User: How can a small protein grip a site that mixes exposed backbone, greasy side chains and scattered charges? The target is a nucleotidyl transferase domain-containing protein from Nitrososphaerota.

Target sequence: MQYSIEKTPLGTAGAIKKALKKISGKSFIVINGDIITNLNLKKITNKPNCIAAIELRTKFGTMKINKNKIVRFNEKTDVENIWMNPGVYHLDASIGKILPRKGSLEGLIFPKLVKKNLLSTIKFKNVLWHSIDSHKDIEICSNDMKSKKYSKYFKK

Starting minibinder: ERERERDFWLVLGLDENGEVPNQVLVPFNEDPSDIIPVPPDFKPSIDDDGLLRVSFSPASARRLRRRGVFFLPGPDGEALTLLRVS

Predicted starting complex, target first:
């Protein structure tokens, strides 16, 4: 017989709702705890509700295909004009009034705000961003941080 | 096998001047009763390049590590952005 000790997590919306009880200010910034980035946070603090956006990163090259013909082959990891959520938000404190006790901020709340045209974005290009899930991710991130392009932000 | 990895939010309050008066670390994959108290010497700032810098004492770092929070080391005792506990 196996005993389960799992509990239902707050989800990202529940976590933010709980966090709002402990913070002050008219607005707040949320940063996913498993990322490392040199995103310029000052660019998103001007107006809430705002989500940073970066170009989609892939581990593999991409192809544009028309029917059964490859019309473009691209080995670069940044995919032009496809934007991903890097996990960096600037939100008005009033969002707490619509946050559920449990649930997904990204899955439930952001889609509602988008539908009402109440969620904006700031696009970032040529930025360092890594999600850290393994030791391999740490190694890749560390090498990127030491590169000529980014070393000035992370010194040593 | 491995214990469930924690995912955390860093939540920074923002005042009218764009300054960060306070902050919390919130694990969102655990019981809703759990919030990690931020040590009083936990000092986040946003530098001239817009990069989040965090500093705190070695005692505060040990306290956070006991709660499963790790940071990449930075120069002069500063920590870089958050590292998820694996």
């Amino acid at each position: 017989m196996q005993y389960s000790i799992e509990k239902t997590p707050l989800g990202t919306a529940g976590a933010i709702k709980k966090a709002l009880k402990k913070i002050s200010g008219k607005s707040f910034i949320v940063i996913n705890g498993d990322i490392i980035t040199n995103l310029n946070l000052k660019k998103i603090t001007n107006k809430p509700n705002c989500i940073a956006a970066i170009e989609l990163r892939t581990k593999f090259g991409t192809m544009k295909i028309n029917k059964n013909k490859i019309v473009r082959f691209n080995e670069k990891t940044d995919v032009e004009n496809i934007w991903m959520n890097p996990g960096v938000y600037h939100l008005d404190a009033s969002i707490g009034k619509i946050l559920p006790r449990k649930g997904s901020l990204e899955g439930l709340i952001f889609p509602k705000l988008v539908k009402k045209n109440l969620l904006s974005t700031i696009k970032f290009k040529n930025v360092l961003w890594h999600s850290i899930d393994s030791h391999k991710d740490i190694e890749i991130c560390s090498n990127d941080m030491k590169s000529k392009k980014y070393s000035k932000y992370f010194k040593k | 096998e491995r214990e469930r990895e924690r995912d955390f939010w860093l939540v920074l309050g923002l005042d009218e001047n764009g300054e960060v008066p306070n902050q919390v670390l919130v694990p969102f994959n655990e019981d809703p009763s759990d919030i990690i108290p931020v040590p009083p010497d936990f000092k986040p700032s946003i530098d001239d390049d817009g990069l989040l810098r965090v500093s705190f004492s070695p005692a505060s770092a040990r306290r956070l590590r006991r709660r499963g929070v790790f940071f990449l080391p930075g120069p002069d005792g500063e920590a870089l952005t958050l590292l998820r506990v694996s």

Model: It has to replace the water around that backbone with hydrogen bonds of its own, while covering the nonpolar surface. The starting design pairs its first strand with a target strand and wraps other segments around it. None of these binders has been made or tested, so all structures and outcomes are computed.

User: Each step modifies the baseline, the best binder so far. Take p.Leu14Ala with p.Arg84Lys. Leu14 packs against target Ile29, Thr45 and His90, and Arg84 forms salt bridges with target Asp34 and Asp133. Do these replacements raise, lower or preserve binding?

Model: They lower predicted binding sharply, leaving no reliable placement for the binder. Alanine probably cannot fill leucine's space, and lysine may bridge two carboxylates less well than arginine. Either could be responsible.

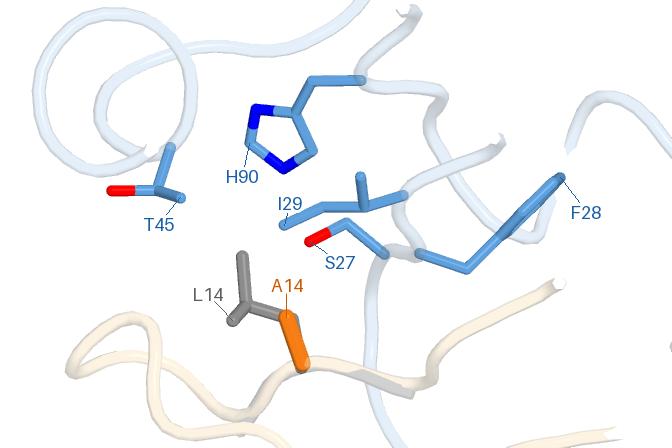
Binder p.Leu14Ala near target Ile29, Thr45 and His90, with the old side chain gray, the new one orange and target residues blue. In every panel, a dashed line is a polar contact in that particular model; the text counts only contacts that most of the models share.

User: Next are p.Leu10Glu and p.Val24Ile. Leu10 makes a backbone hydrogen bond with target Ile31, and Val24 rests on target Ala19, Lys22 and Ile23. Is this variant a poorer binder than the baseline?

Model: Yes, it is predicted to be poorer, and its position on the target is uncertain. A charge beside Ile31 may be costly to bury, or the larger isoleucine may crowd the target helix.

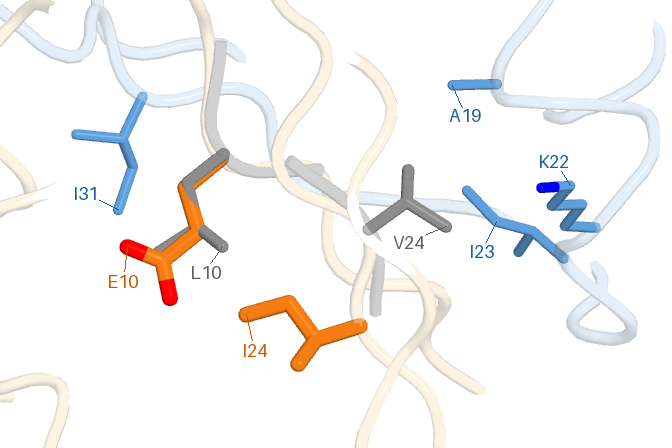
Binder p.Val24Ile and p.Leu10Glu near target Ala19, Lys22, Ile23 and Ile31.

User: I only have budget for improvements. Does p.Phe8Leu with p.Phe28Leu qualify? Phe8 bonds through its backbone to target Gly33, and Phe28 lies against target Thr12 and Ala15.

Model: It qualifies; predicted binding goes up, and this becomes the baseline. Leu8 keeps the backbone bond, Leu28 still touches Thr12, and binder Ile35 gains contact with target Ala19. Neither ring seems necessary, though the contacts do not clearly explain the gain.

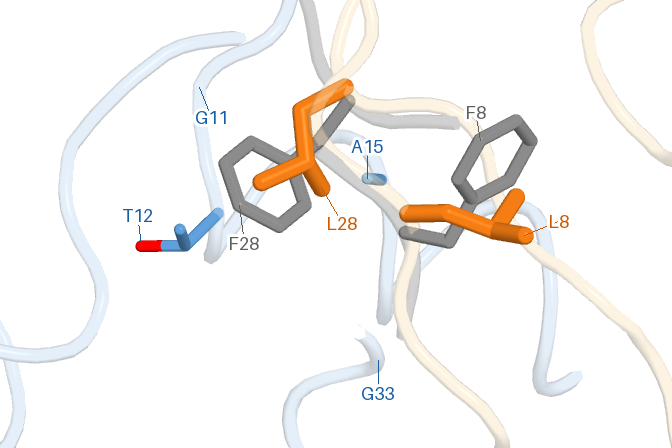
Binder p.Phe28Leu and p.Phe8Leu near target Gly11, Thr12, Ala15 and Gly33.

User: Binder Pro21 grazes target Ser24, Val24 sits on target Ala19 and Ile23, and Glu30 brushes target Pro9. With p.Pro21His, p.Val24Ala and p.Glu30Ser, is binding tightened or loosened?

Model: Tightened, by the look of the model, so all three carry forward. His21 hydrogen-bonds to Ser24, Ala24 keeps the Ile23 contact, and Ser30 remains peripheral. Binder Val26 now reaches Ala19. The new bond or a closer fit against the helix may help, but neither is isolated.

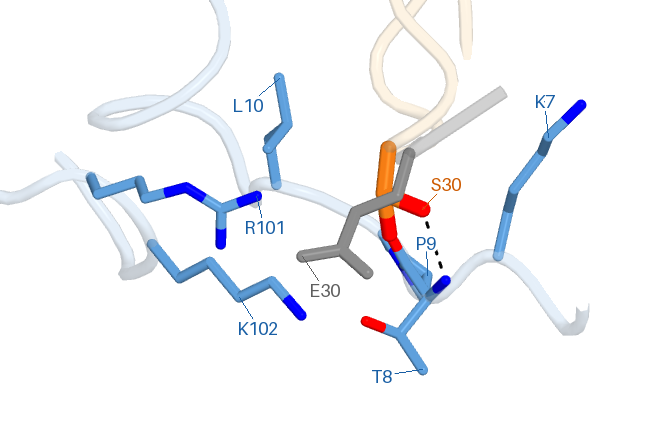
Binder p.Glu30Ser near target Lys7, Thr8, Pro9 and Leu10.

User: What does p.Leu10Arg with p.Val26Asn do to binding? Leu10 pairs with target Ile31, while Val26 covers target Ala15 and Ala19.

Model: It lowers predicted binding greatly. Arg10 retains the backbone bond and Asn26 bonds to the backbone of Ala15, but the Ala19 contact goes. Binder Trp9 also loses its hydrogen bond to target Asn32 and some packing. Polar groups probably suit these nonpolar surroundings badly.

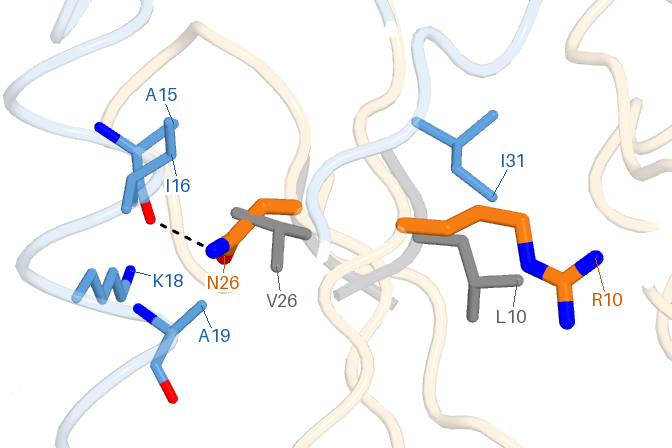
Binder p.Val26Asn and p.Leu10Arg near target Ala15, Ala19 and Ile31.

User: Consider p.Ile46Gln, p.Thr81Arg and p.Leu83Ile. Ile46 packs against target Leu41 and Lys42, Thr81 bonds to the backbone of target Ile35, and Leu83 skims target Gly33 and Asp34. Is this a poorer binder?

Model: Yes, far poorer in the prediction. Gln46 bonds to the backbone of target Leu39 and Leu41, and both Arg81 and Ile83 bond to Gly33. However, binder Asp48 loses its salt bridge to Lys42, and binder Gly50 its backbone bond to Leu41. The new bonds may come at the cost of a better arrangement.

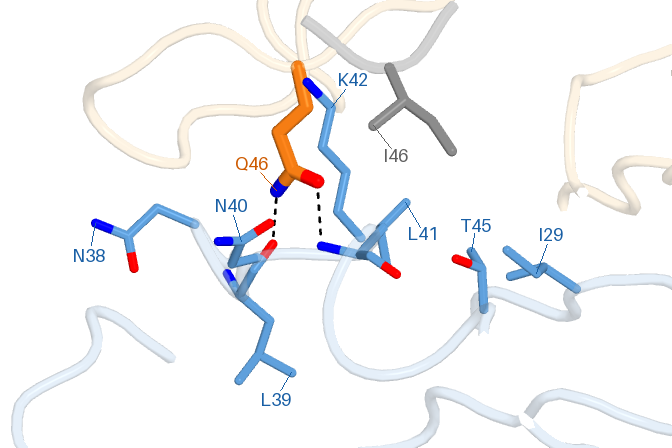
Binder p.Ile46Gln near target Leu39, Asn40, Leu41 and Lys42.

User: Would p.Trp9Asn, p.Pro32Gln and p.Gly50Leu earn a place in my budget? Trp9 bonds to target Asn32 and nestles among target Thr12, Ile16, Val30, Tyr89 and Leu105. Pro32 hardly meets target Lys18, and Gly50 pairs with target Leu41.

Model: They would not; predicted binding falls steeply, with no dependable bound arrangement. Asparagine likely leaves much of the tryptophan pocket empty, and leucine may not fit where glycine approaches the target backbone.

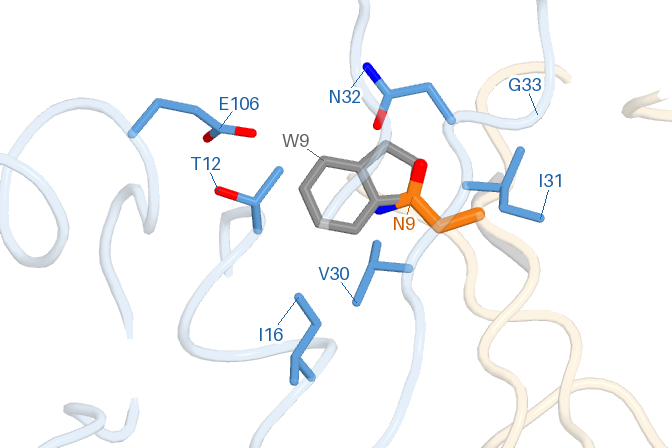
Binder p.Trp9Asn near target Thr12, Ile16, Val30 and Asn32.

User: Binder Leu12 pairs with target Ile29, binder Ile35 leans on target Lys18 and Lys22, and Leu51 touches target Asn38 and Tyr153. Do p.Leu12Val, p.Ile35Gly and p.Leu51Ile tighten or loosen binding?

Model: They loosen it, according to the model. Val12 and Ile51 keep those contacts, but Gly35 only grazes Lys22, and binder Leu14 loses target Ser27 and His90. Reduced packing is a plausible cause, since glycine has no side chain to lay along the lysines' carbon chains.

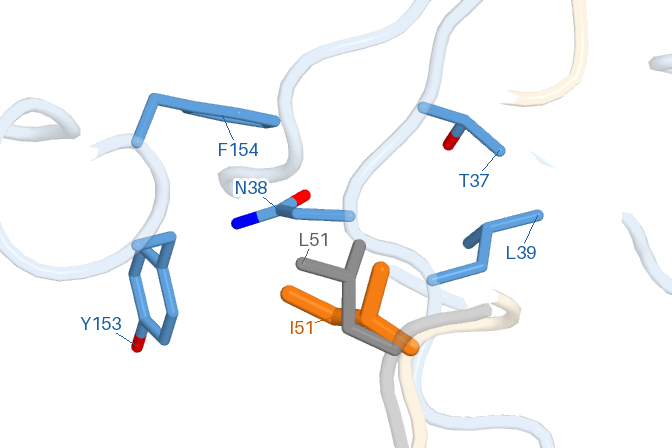
Binder p.Leu51Ile near target Asn38, Tyr153 and Phe154.

User: Now p.Trp9Asn comes with p.Leu80Tyr and p.Thr81Ile. Trp9 occupies its pocket, Leu80 touches target Phe154, and Thr81 bonds to target Ile35. Is binding raised, lowered or preserved?

Model: Lowered, in the prediction. Asn9 packs only against target Val30, Tyr80 stays on Phe154, and Ile81 has no hydroxyl to make threonine's bond. Both variants carrying Asn9 fare badly, which suggests the large ring matters, although neither changes it alone.

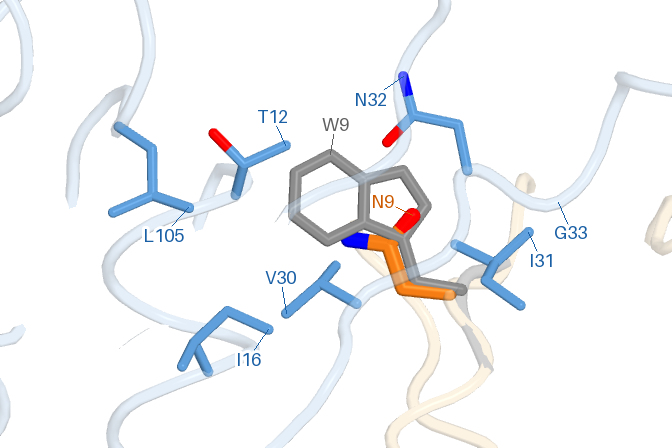
Binder p.Trp9Asn near target Ile16, Val30, Asn32 and Leu105.

User: Asp47 has a backbone hydrogen bond with target Lys42, and Leu83 lies lightly on target Gly33 and Asp34. Does p.Asp47Trp with p.Leu83Val make a poorer binder?

Model: Yes, the computed binding is weaker. Val83 reaches target Ile36, but Trp47 scarcely contacts Lys42. Binder Asp48 loses its salt bridge, and binder Arg53 its bond to target Tyr153. A bulky ring replacing an acid may unsettle the segment facing that lysine.

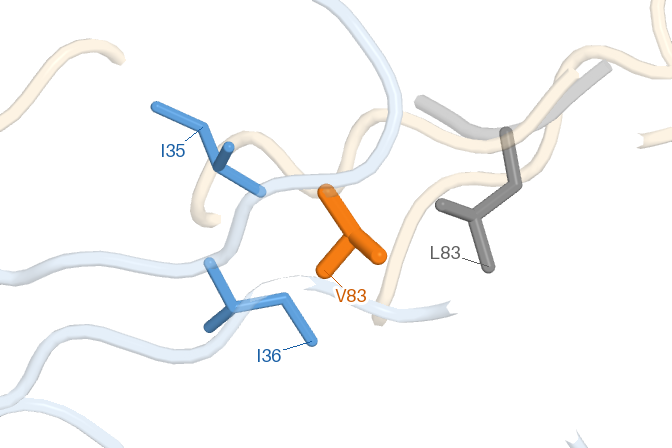
Binder p.Leu83Val near target Ile35 and Ile36, with the old binder overlaid on the new pose.

User: Does p.Leu12Ala with p.Ser33Ala qualify as an improvement? Leu12 pairs with target Ile29, and Ser33 has no lasting target contact.

Model: It doesn't; predicted binding goes down. Ala12 keeps the backbone bond and Ala33 stays clear of the target, but binder Trp9 loses its hold on target Asn32, Leu105 and Glu106. As with valine, a smaller residue at position 12 may support the strand less well.

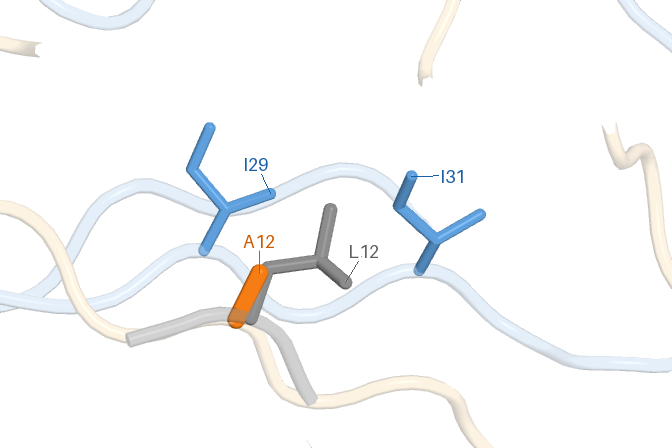
Binder p.Leu12Ala near target Ile29 and Ile31.

User: Leu10 pairs with target Ile31, Asn29 brushes target Pro9, and Leu83 skims target Gly33 and Asp34. Is binding tighter or looser with p.Leu10Met, p.Asn29Gln and p.Leu83Pro?

Model: Looser, as modelled. Met10 keeps the backbone bond, Gln29 drifts clear, and Pro83 only grazes target Ile31 and Ile35. Binder His21 stops packing against target Ser24. These small shifts explain little, though proline lacks a backbone NH and may disrupt its strand.

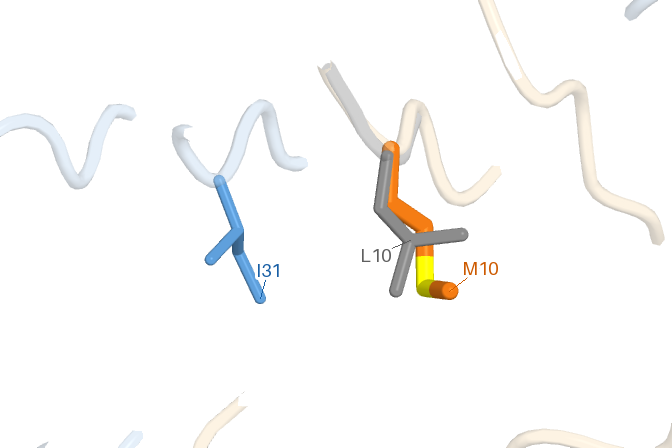
Binder p.Leu10Met near target Ile31.

User: How do p.Arg4Tyr and p.Asp31Trp affect binding? Arg4 has no regular partner on the target, and Asp31 only just reaches target Lys7.

Model: They roughly preserve predicted binding, so the baseline stays. Tyr4 settles on target Asp133 and Ser134, Trp31 on target Lys7 and Thr8, and binder Arg2 gains a salt bridge to Asp133. Contacts on these exposed edges may be worth little more than the hydration they displace.

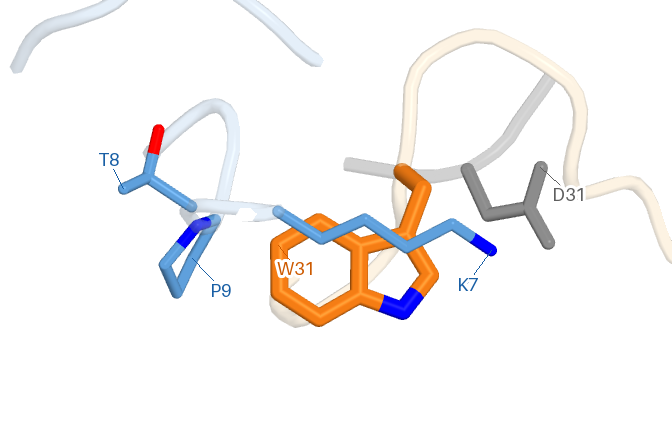
Binder p.Asp31Trp near target Lys7, Thr8 and Pro9.

User: Neither Val85 nor Ser86, at the binder's tail, steadily touches the target. Is the variant with p.Val85Ser and p.Ser86Arg a poorer binder?

Model: No, it is predicted to bind better and becomes the baseline. Neither new residue contacts the target steadily, although binder Asp76 now packs against target Lys156. The contacts offer no clear explanation, and any effect is presumably indirect.

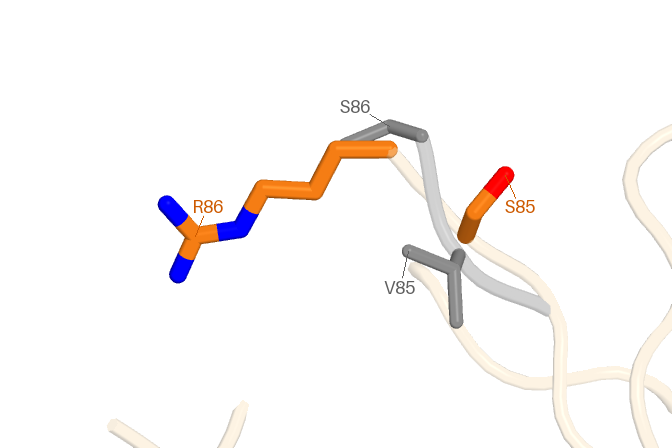
Binder p.Val85Ser and p.Ser86Arg, with no target residue close enough to draw.

User: Is p.Leu28Thr with p.Pro32Asp and p.Ser33Ala worth my budget? Leu28 lightly touches target Gly11, Thr12 and Ala15. Pro32 rests on target Leu10 and has a backbone bond to target Lys18, which Ser33 grazes.

Model: It is; predicted binding goes up, and all three are kept. Thr28 makes a backbone bond with Gly11 and packs against Thr12. Asp32 leaves the target, while Ala33 takes over the Leu10 contact. Binder Asp34 gains a salt bridge to Lys18 as Asp31 loses one to target Lys7. The loop seems to reseat as a whole, and since Ala33 also appears in a weaker variant, it cannot take the credit alone.

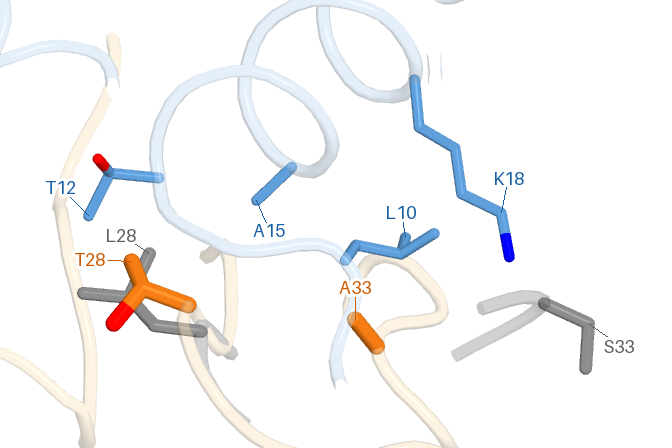
Binder p.Leu28Thr and p.Ser33Ala near target Leu10, Thr12, Ala15 and Lys18.

User: Which design is best overall?

Model: That one, with a confidently modelled interface and far better predicted binding than the start. It carries p.Phe8Leu, p.Pro21His, p.Val24Ala, p.Phe28Thr, p.Glu30Ser, p.Pro32Asp, p.Ser33Ala, p.Val85Ser and p.Ser86Arg.

Final sequence: ERERERDLWLVLGLDENGEVHNQALVPTNSDDADIIPVPPDFKPSIDDDGLLRVSFSPASARRLRRRGVFFLPGPDGEALTLLRSR

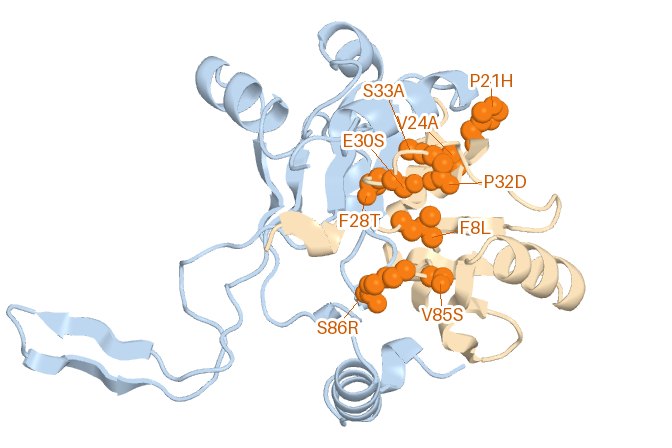
The whole final complex, with the target pale blue, the binder pale orange and side chains that differ from the start as orange spheres.

User: What does this target want from a binder?

Model: The predictions favor a strand whose positions 8, 10, 12 and 14 pair with the backbone of target Gly33, Ile31, Ile29 and Ser27. Leucine suits all four, with Trp9 filling the pocket beside target Ile16, Val30 and Tyr89.

Against the target helix, they favor compact nonpolar residues, binder Ala24 and Val26, along with the longer Ile35. Binder Thr28 and Ala33 fit the neighboring target loop. Elsewhere, binder Ile46 and Gly50 hold target Leu41, and Thr81 supplies a hydroxyl to the target backbone. Binder Asp34, Asp48 and Asp76 complement target Lys18, Lys42 and Lys156.

Because the replacements come in groups, individual preferences remain inferences. Still, the predictions argue against shrinking binder positions 9, 12, 14 or 35, putting a charge at 10 or a polar group at 26, and disturbing the segment from 46 to 50. Extra aromatic bulk at the exposed edges brings no predicted gain.